Student: The target is citrate lyase holo-[acyl-carrier protein] synthase from Enterococcus asini.

Target sequence: MSSQVFQGTPVGLSEMLQVREERAKIQGELLATQPDGALLSVTLNIPGPVKTSPMIQEVFCQVKERLLDVLTTPQPLATLSRNLVTGNEFYALFALSPEVLKGRMMTFETEYPLGRLLDLDVVFLKEGKLTGISRQDLGAAPRKCLLCGQEAKACGRSRRHSVAELQEHITTLIERNQQDG

Starting minibinder: QESDLARMRRAYDLYQAAAAELKRAGSPRARRLLRWLIEEFEDAAYDGPDADIAREIVEETRRALRQ

Here is the predicted structure of the unmutated complex.
């Protein structure tokens, strides 16, 4: 029914922290092979304890295809995918500056119908230290709320939308994307 | 200059200790610590490179405070 998108194994904070630690290790290892490059690290921003399902995994495959379609000059030097109970992950290493890659990812986020569901992180090595580049580093506006278009921080602090409301909206976005696709 | 990841690990440890103490004894100190964790991480939960784990910290901490 409305929960088909969220039919999956729930995970908790311990699992999410461990995978975040693994993600940092993977990011460092990939960047070590090209220390002056930039790494795209992609996840989905999924509220609630179920972070993936067959439908979410299908969406993530589409996301990867669309990213690779627009990231051709240059093509990535290396890619890695992981499909975990804690969520789907995609990594792509580029011989690009972090600023150029981040700018392209902000454009992709705006233009892709499911873009607001994506976490498109750009990381690089600064003096040997794993460093992220933010929208603010490029002078861009903060991210907006998935539902209402207000700033994500302001919307979240007010607790305007429940987890269930966010999940229902995501379900609608995914089903709408499947129809148009 | 503690790394963001080390900070998240320490927040998790604090969460575990405070949540267990709140459940065991209803400690006002444990409740204050859990509220502090929410304030510390709620901005990061909605924007930035660690939004996913910060959101989990906030959501789990809020759940613990309801009990």
């Amino acid at each position: 029914m409305s929960s088909q998108v969220f039919q999956g194994t729930p995970v908790g904070l311990s699992e999410m922290l461990q995978v975040r630690e693994e993600r940092a290790k993977i990011q460092g290892e990939l960047l070590a092979t090209q220390p002056d490059g930039a790494l795209l690290s992609v996840t989905l921003n999924i509220p609630g304890p179920v972070k993936t399902s067959p439908m979410i995994q299908e969406v993530f495959c589409q996301v990867k295809e669309r990213l690779l379609d627009v990231l051709t000059t240059p093509q990535p030097l290396a890619t890695l995918s992981r499909n975990l109970v804690t969520g789907n992950e995609f990594y792509a290493l580029f011989a690009l500056s972090p600023e150029v890659l981040k700018g392209r990812m902000m454009t992709f986020e705006t233009e892709y119908p499911l873009g607001r569901l994506l976490d498109l992180d750009v990381v690089f090595l600064k003096e040997g230290k794993l460093t992220g580049i933010s929208r603010q580093d490029l002078g861009a506006a903060p991210r907006k709320c998935l539902l209402c278009g207000q700033e994500a921080k302001a919307c979240g602090r007010s607790r305007r939308h429940s987890v269930a409301e966010l999940q229902e909206h995501i379900t609608t976005l995914i089903e709408r994307n499947q129809q148009d696709g | 200059q503690e790394s963001d990841l080390a900070r998240m690990r320490r927040a998790y440890d604090l969460y575990q200790a405070a949540a267990a103490e709140l459940k065991r004894a209803g400690s006002p100190r444990a409740r204050r610590l859990l509220r502090w964790l929410i304030e510390e991480f709620e901005d990061a939960a909605y924007d930035g490179p660690d939004a996913d784990i910060a959101r989990e910290i906030v959501e789990e901490t809020r759940r613990a405070l309801r009990q």

Every structure and binding effect we discuss is a computational prediction rather than a measurement.

How does D43->L affect the binder's recognition of the target?

Tutor: Predicted recognition is essentially the same, so the starting design stays. In a binder loop, D43 rests against the target's K153 and forms a salt bridge with R157. Leucine keeps only the K153 contact. New contacts from binder R55 to target N45 and D119 may compensate.

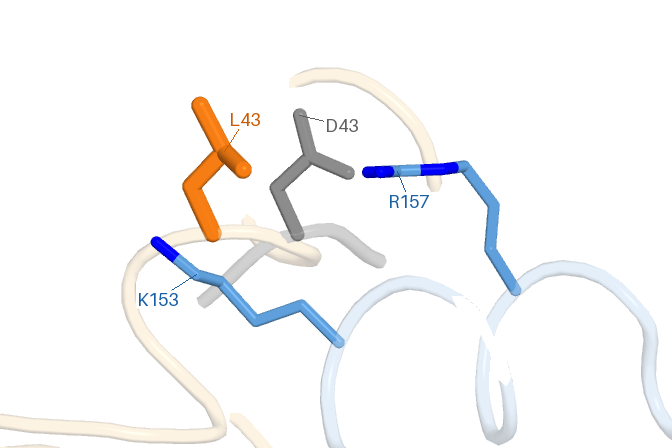
D43->L near target K153 and R157, with the old side chain gray, the new one orange and target residues blue. The close-ups each come from a single predicted structure, whose polar contacts are dashed; the description keeps to bonds found in a majority of the models.

Student: Does R9->Q + D43->N weaken binding?

Tutor: Yes, it is predicted to be weaker, and we drop it. R9, in the binder's first helix, lies against target L17 and pairs with E21. Both changes remove a charge used in a salt bridge, but the variant cannot be placed reliably, and their effects are inseparable.

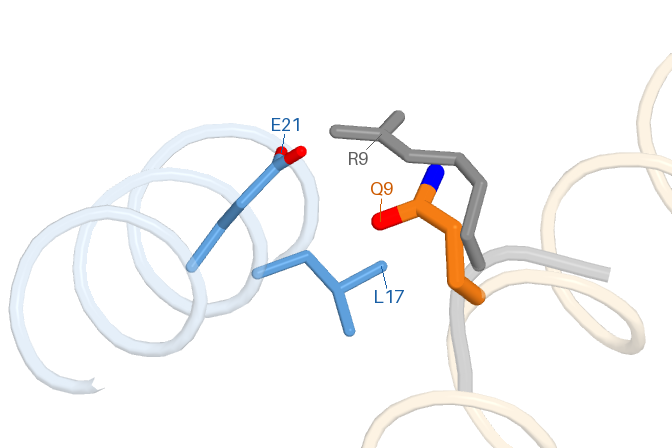
R9->Q with target L17 and E21.

Student: What is the expected effect of I53->N?

Tutor: It is expected to diminish binding, so I53 stays. From the third helix, isoleucine nestles against target M16, L17 and R20. The variant has no trustworthy pose; polar asparagine probably suits this greasy patch poorly.

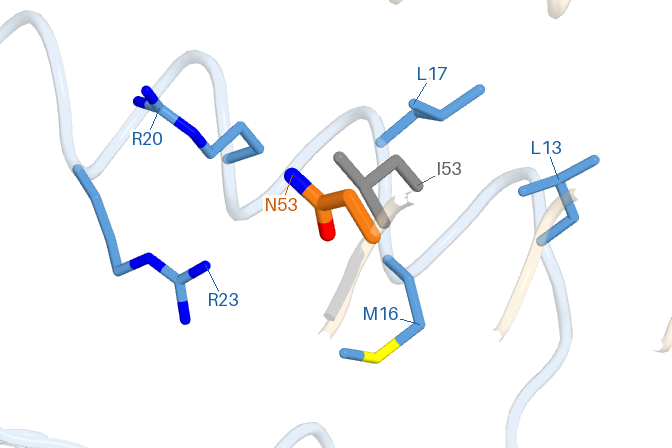
I53->N with target L13, M16, L17, R20 and R23.

Student: What does E56->L do to recognition?

Tutor: Predicted recognition improves greatly, making this the current lead. E56, also in the third helix, touches target M16 and pairs with K51. Leucine gives up that salt bridge but contacts both L13 and M16. Covering these nonpolar side chains seems to outweigh that loss, and the loss of binder D52's bridge to target R23.

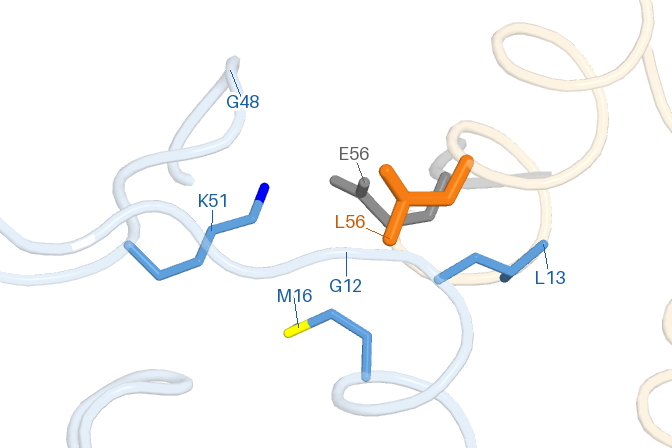
E56->L with target G12, L13, M16, G48 and K51.

Student: Is binding weaker with E2->W + R9->K?

Tutor: Yes, weaker in the prediction, so neither is kept. Loop residue E2 has no lasting contact, whereas tryptophan reaches target V123 and T131. Lysine keeps the E21 bridge but loses L17. The binder also shifts, pulling L56 off target M16 and E60 off L13, which may cost more than the new contacts supply.

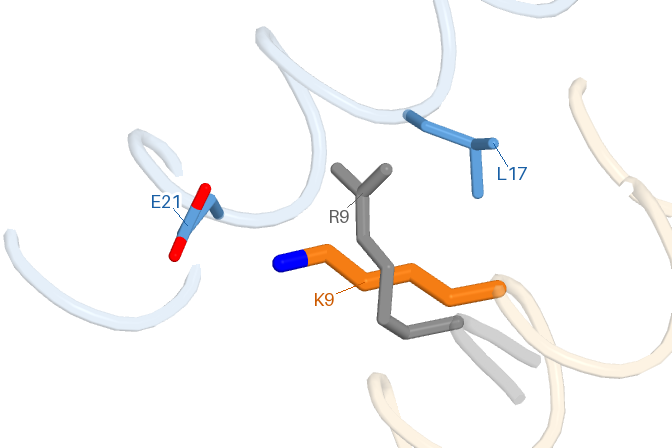
R9->K with target L17 and E21.

Student: What should we expect from D47->F + E59->R + E60->R?

Tutor: Binding is expected to diminish sharply, and the variant is discarded. In the current lead, loop residue D47 touches target K153; in the third helix, E60 touches L13 and E59 has no steady partner. Removing three acids and adding two arginines may be unfavorable at a site rich in positive charge, though there is no reliable pose to confirm that.

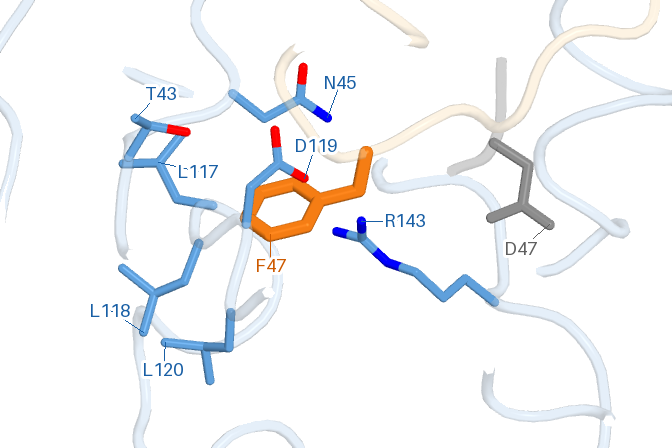
D47->F, with the variant laid onto the earlier design's pose, near target T43, N45, L117, L118, D119, L120 and R143.

Student: How does recognition respond to D52->E?

Tutor: It is predicted to improve, and this becomes the current lead. In the third helix, D52 only grazes target M16. Glutamate is one carbon longer and forms a salt bridge with K51, the partner given up at position 56. That reach plausibly explains the gain, even as binder Y46 loses contact with target G156 and R157.

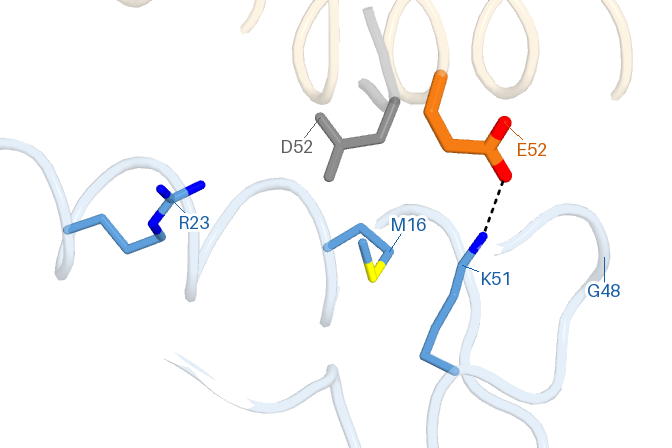
D52->E with target M16, R23, G48 and K51.

Student: Does P49->I make a weaker binder?

Tutor: Yes, the predicted binding is weaker, so the current lead stands. Early in the third helix, P49 brushes target R20, R23 and D119. Isoleucine only skims R20, and the pose moves. These faint contacts don't clearly explain the loss.

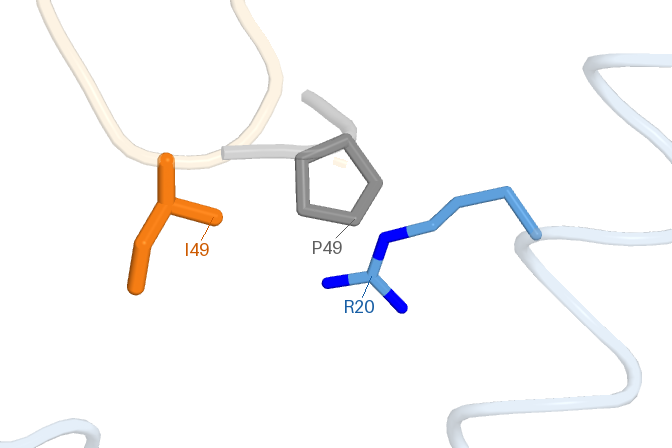
P49->I near target R20, with the old binder laid onto the new pose.

Student: What is expected of L5->F + M8->Q + D47->L?

Tutor: A large fall in predicted binding, so we leave it behind. In the first helix, L5 sits against target R20 and E21, while M8 lightly touches L17. D47 now forms a salt bridge with target K153, which leucine cannot do. Added bulk, added polarity or lost charge could each matter, and the variant's placement is too uncertain to say which.

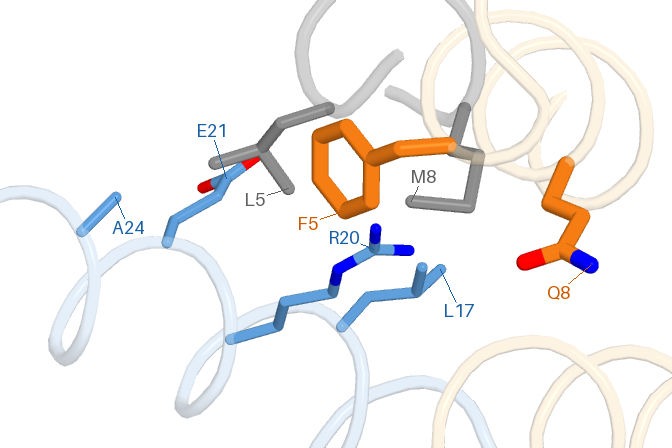
L5->F + M8->Q with target L17, R20, E21 and A24.

Student: How well is the target recognised with R9->K + D50->E?

Tutor: Predicted recognition suffers badly, and neither change is kept. K9 still pairs with target E21, and E50, in the third helix, preserves D50's bridge to R20. Lysine again lacks arginine's contact with L17, but that hardly accounts for so large a drop. Conserving charges evidently isn't enough.

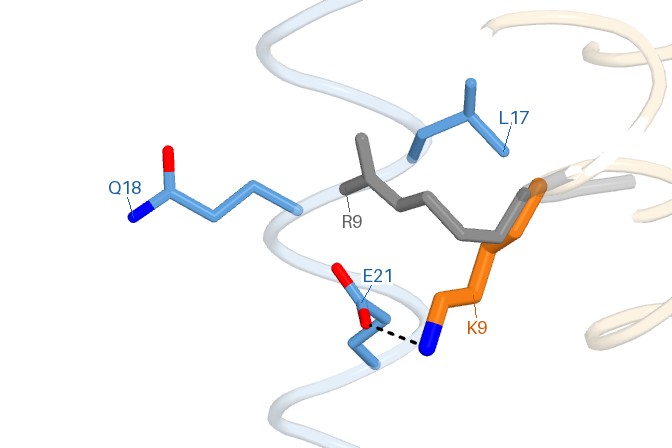
R9->K with target L17, Q18 and E21.

Student: Does R9->S + Y46->W + E59->D weaken binding?

Tutor: Yes, it is predicted to be much weaker, so it goes no further. Serine offers target E21 a hydrogen bond in place of the salt bridge and loses L17. At loop position 46, either ring just brushes target K153, while D59 gains a bridge to R159. Losing R9 is a plausible cause, though other changes accompany it.

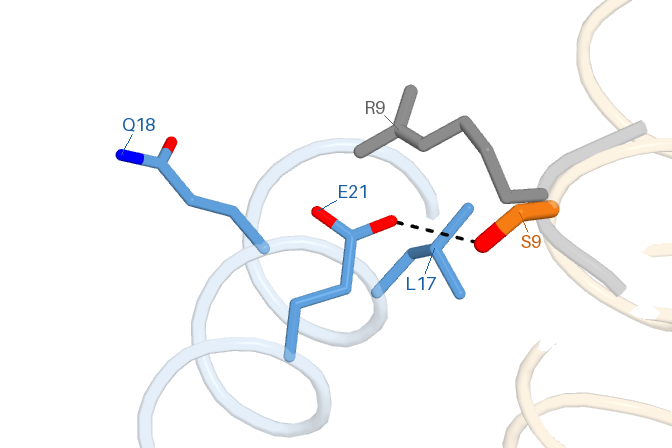
R9->S with target L17, Q18 and E21.

Student: What effect is expected from R62->A?

Tutor: Essentially none, and R62 stays. This third-helix arginine sits near the target's similarly charged R159. Alanine removes that pairing and makes no lasting contact, suggesting that any repulsion here costs little.

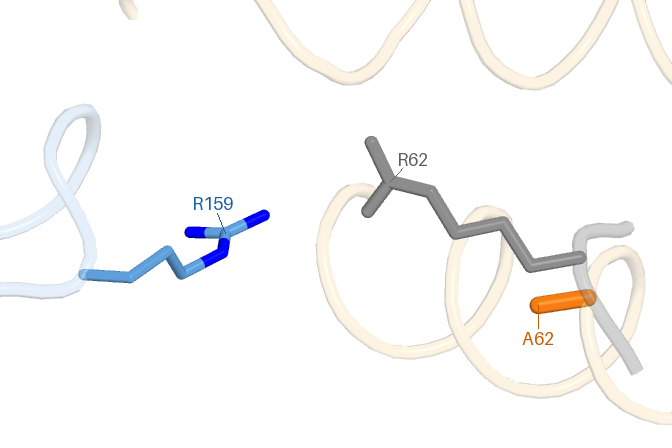
R62->A near target R159.

Student: What happens to recognition with M8->L + L33->I + E60->D?

Tutor: Predicted recognition improves, and all three enter the current lead. Position 8 still grazes target L17, position 33 in the second helix has no steady target contact either way, and D60 touches L13 as E60 does. The contacts don't explain the gain, and no single change can take credit.

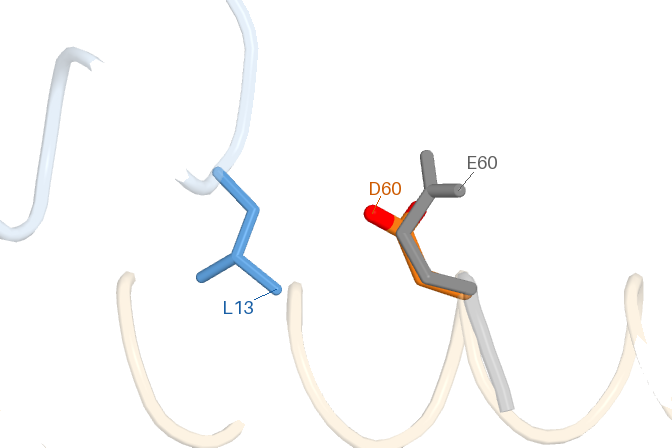
E60->D with target L13.

Student: Is the binder weaker with R55->S?

Tutor: Yes, weaker by prediction, so R55 is retained. From the third helix it lies against target R159 despite their matching charges. Serine loses that contact. The long side chain's packing may be worth more than the repulsion costs.

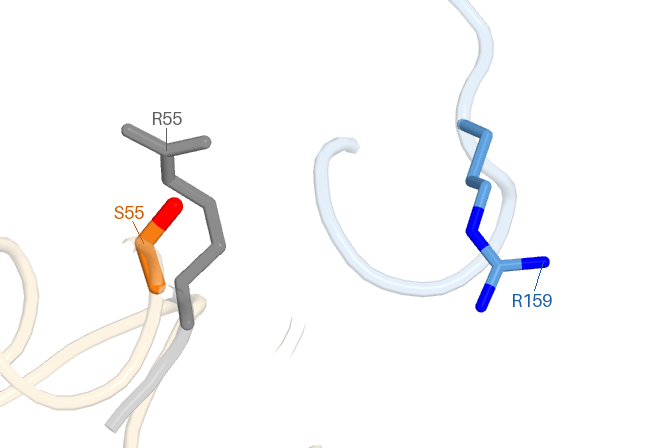
R55->S near target R159.

Student: What is the expected effect of A45->D + P49->I?

Tutor: It is expected to enhance binding, and both are carried forward. Loop residue A45 scarcely reaches target K153 and R157, whereas aspartate forms salt bridges with both. P49 now rests on target R20, and isoleucine adds M16. Since P49->I alone fares worse on an earlier lead, its value may depend on its surroundings, or D45 may supply the gain. This pair cannot settle that.

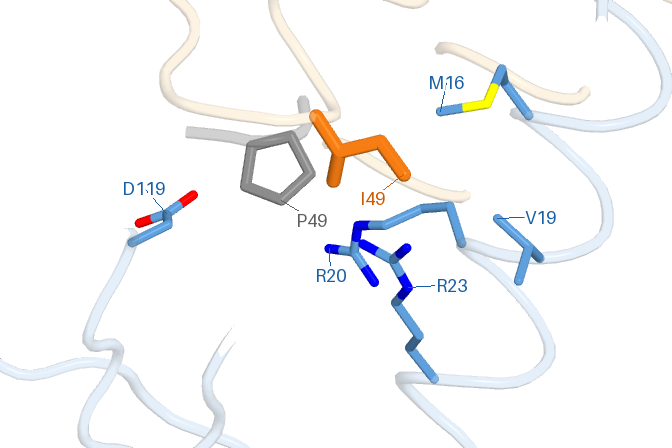
P49->I with target M16, V19, R20, R23 and D119.

Student: Which design is best overall?

Tutor: The one combining M8->L + L33->I + A45->D + P49->I + D52->E + E56->L + E60->D. It is predicted to bind far better than the start, with a confidently modelled interface.

Final sequence: QESDLARLRRAYDLYQAAAAELKRAGSPRARRILRWLIEEFEDADYDGIDAEIARLIVEDTRRALRQ

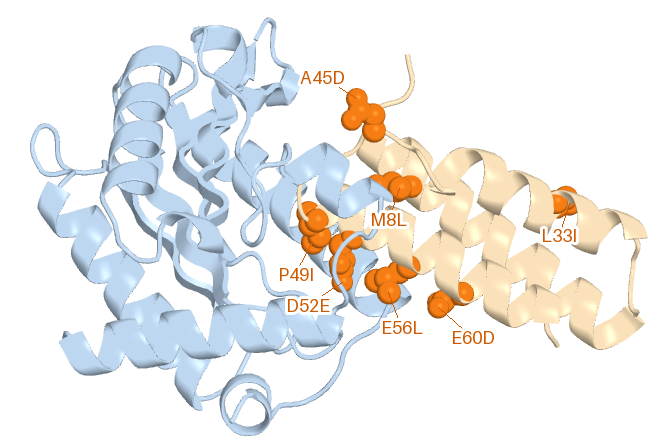
The whole final complex, with the target pale blue, the binder pale orange and side chains that differ from the start as orange spheres.

Student: So what does this target want from a binder?

Tutor: The predictions favor nonpolar cover for the target's L13, M16 and L17. Binder I53 and L56 have the clearest support, with L5, Y12, Y15, I49 and I57 also lying against that target helix.

Around this patch, they favor acids that reach the target's positive charges: binder E52 to K51, D50 to R20, D47 to K153, and D45 to K153 and R157. Binder R9 supplies the opposite charge for target E21 while touching L17. Every variant replacing it fares worse, though always alongside other changes.

They disfavor asparagine at binder position 53, trimming R55 to serine, and combinations that remove D47. Salt bridges and like charges each need judging in place: leucine beats a salt-bridging glutamate at 56, and removing the like charge at 62 brings no predicted benefit.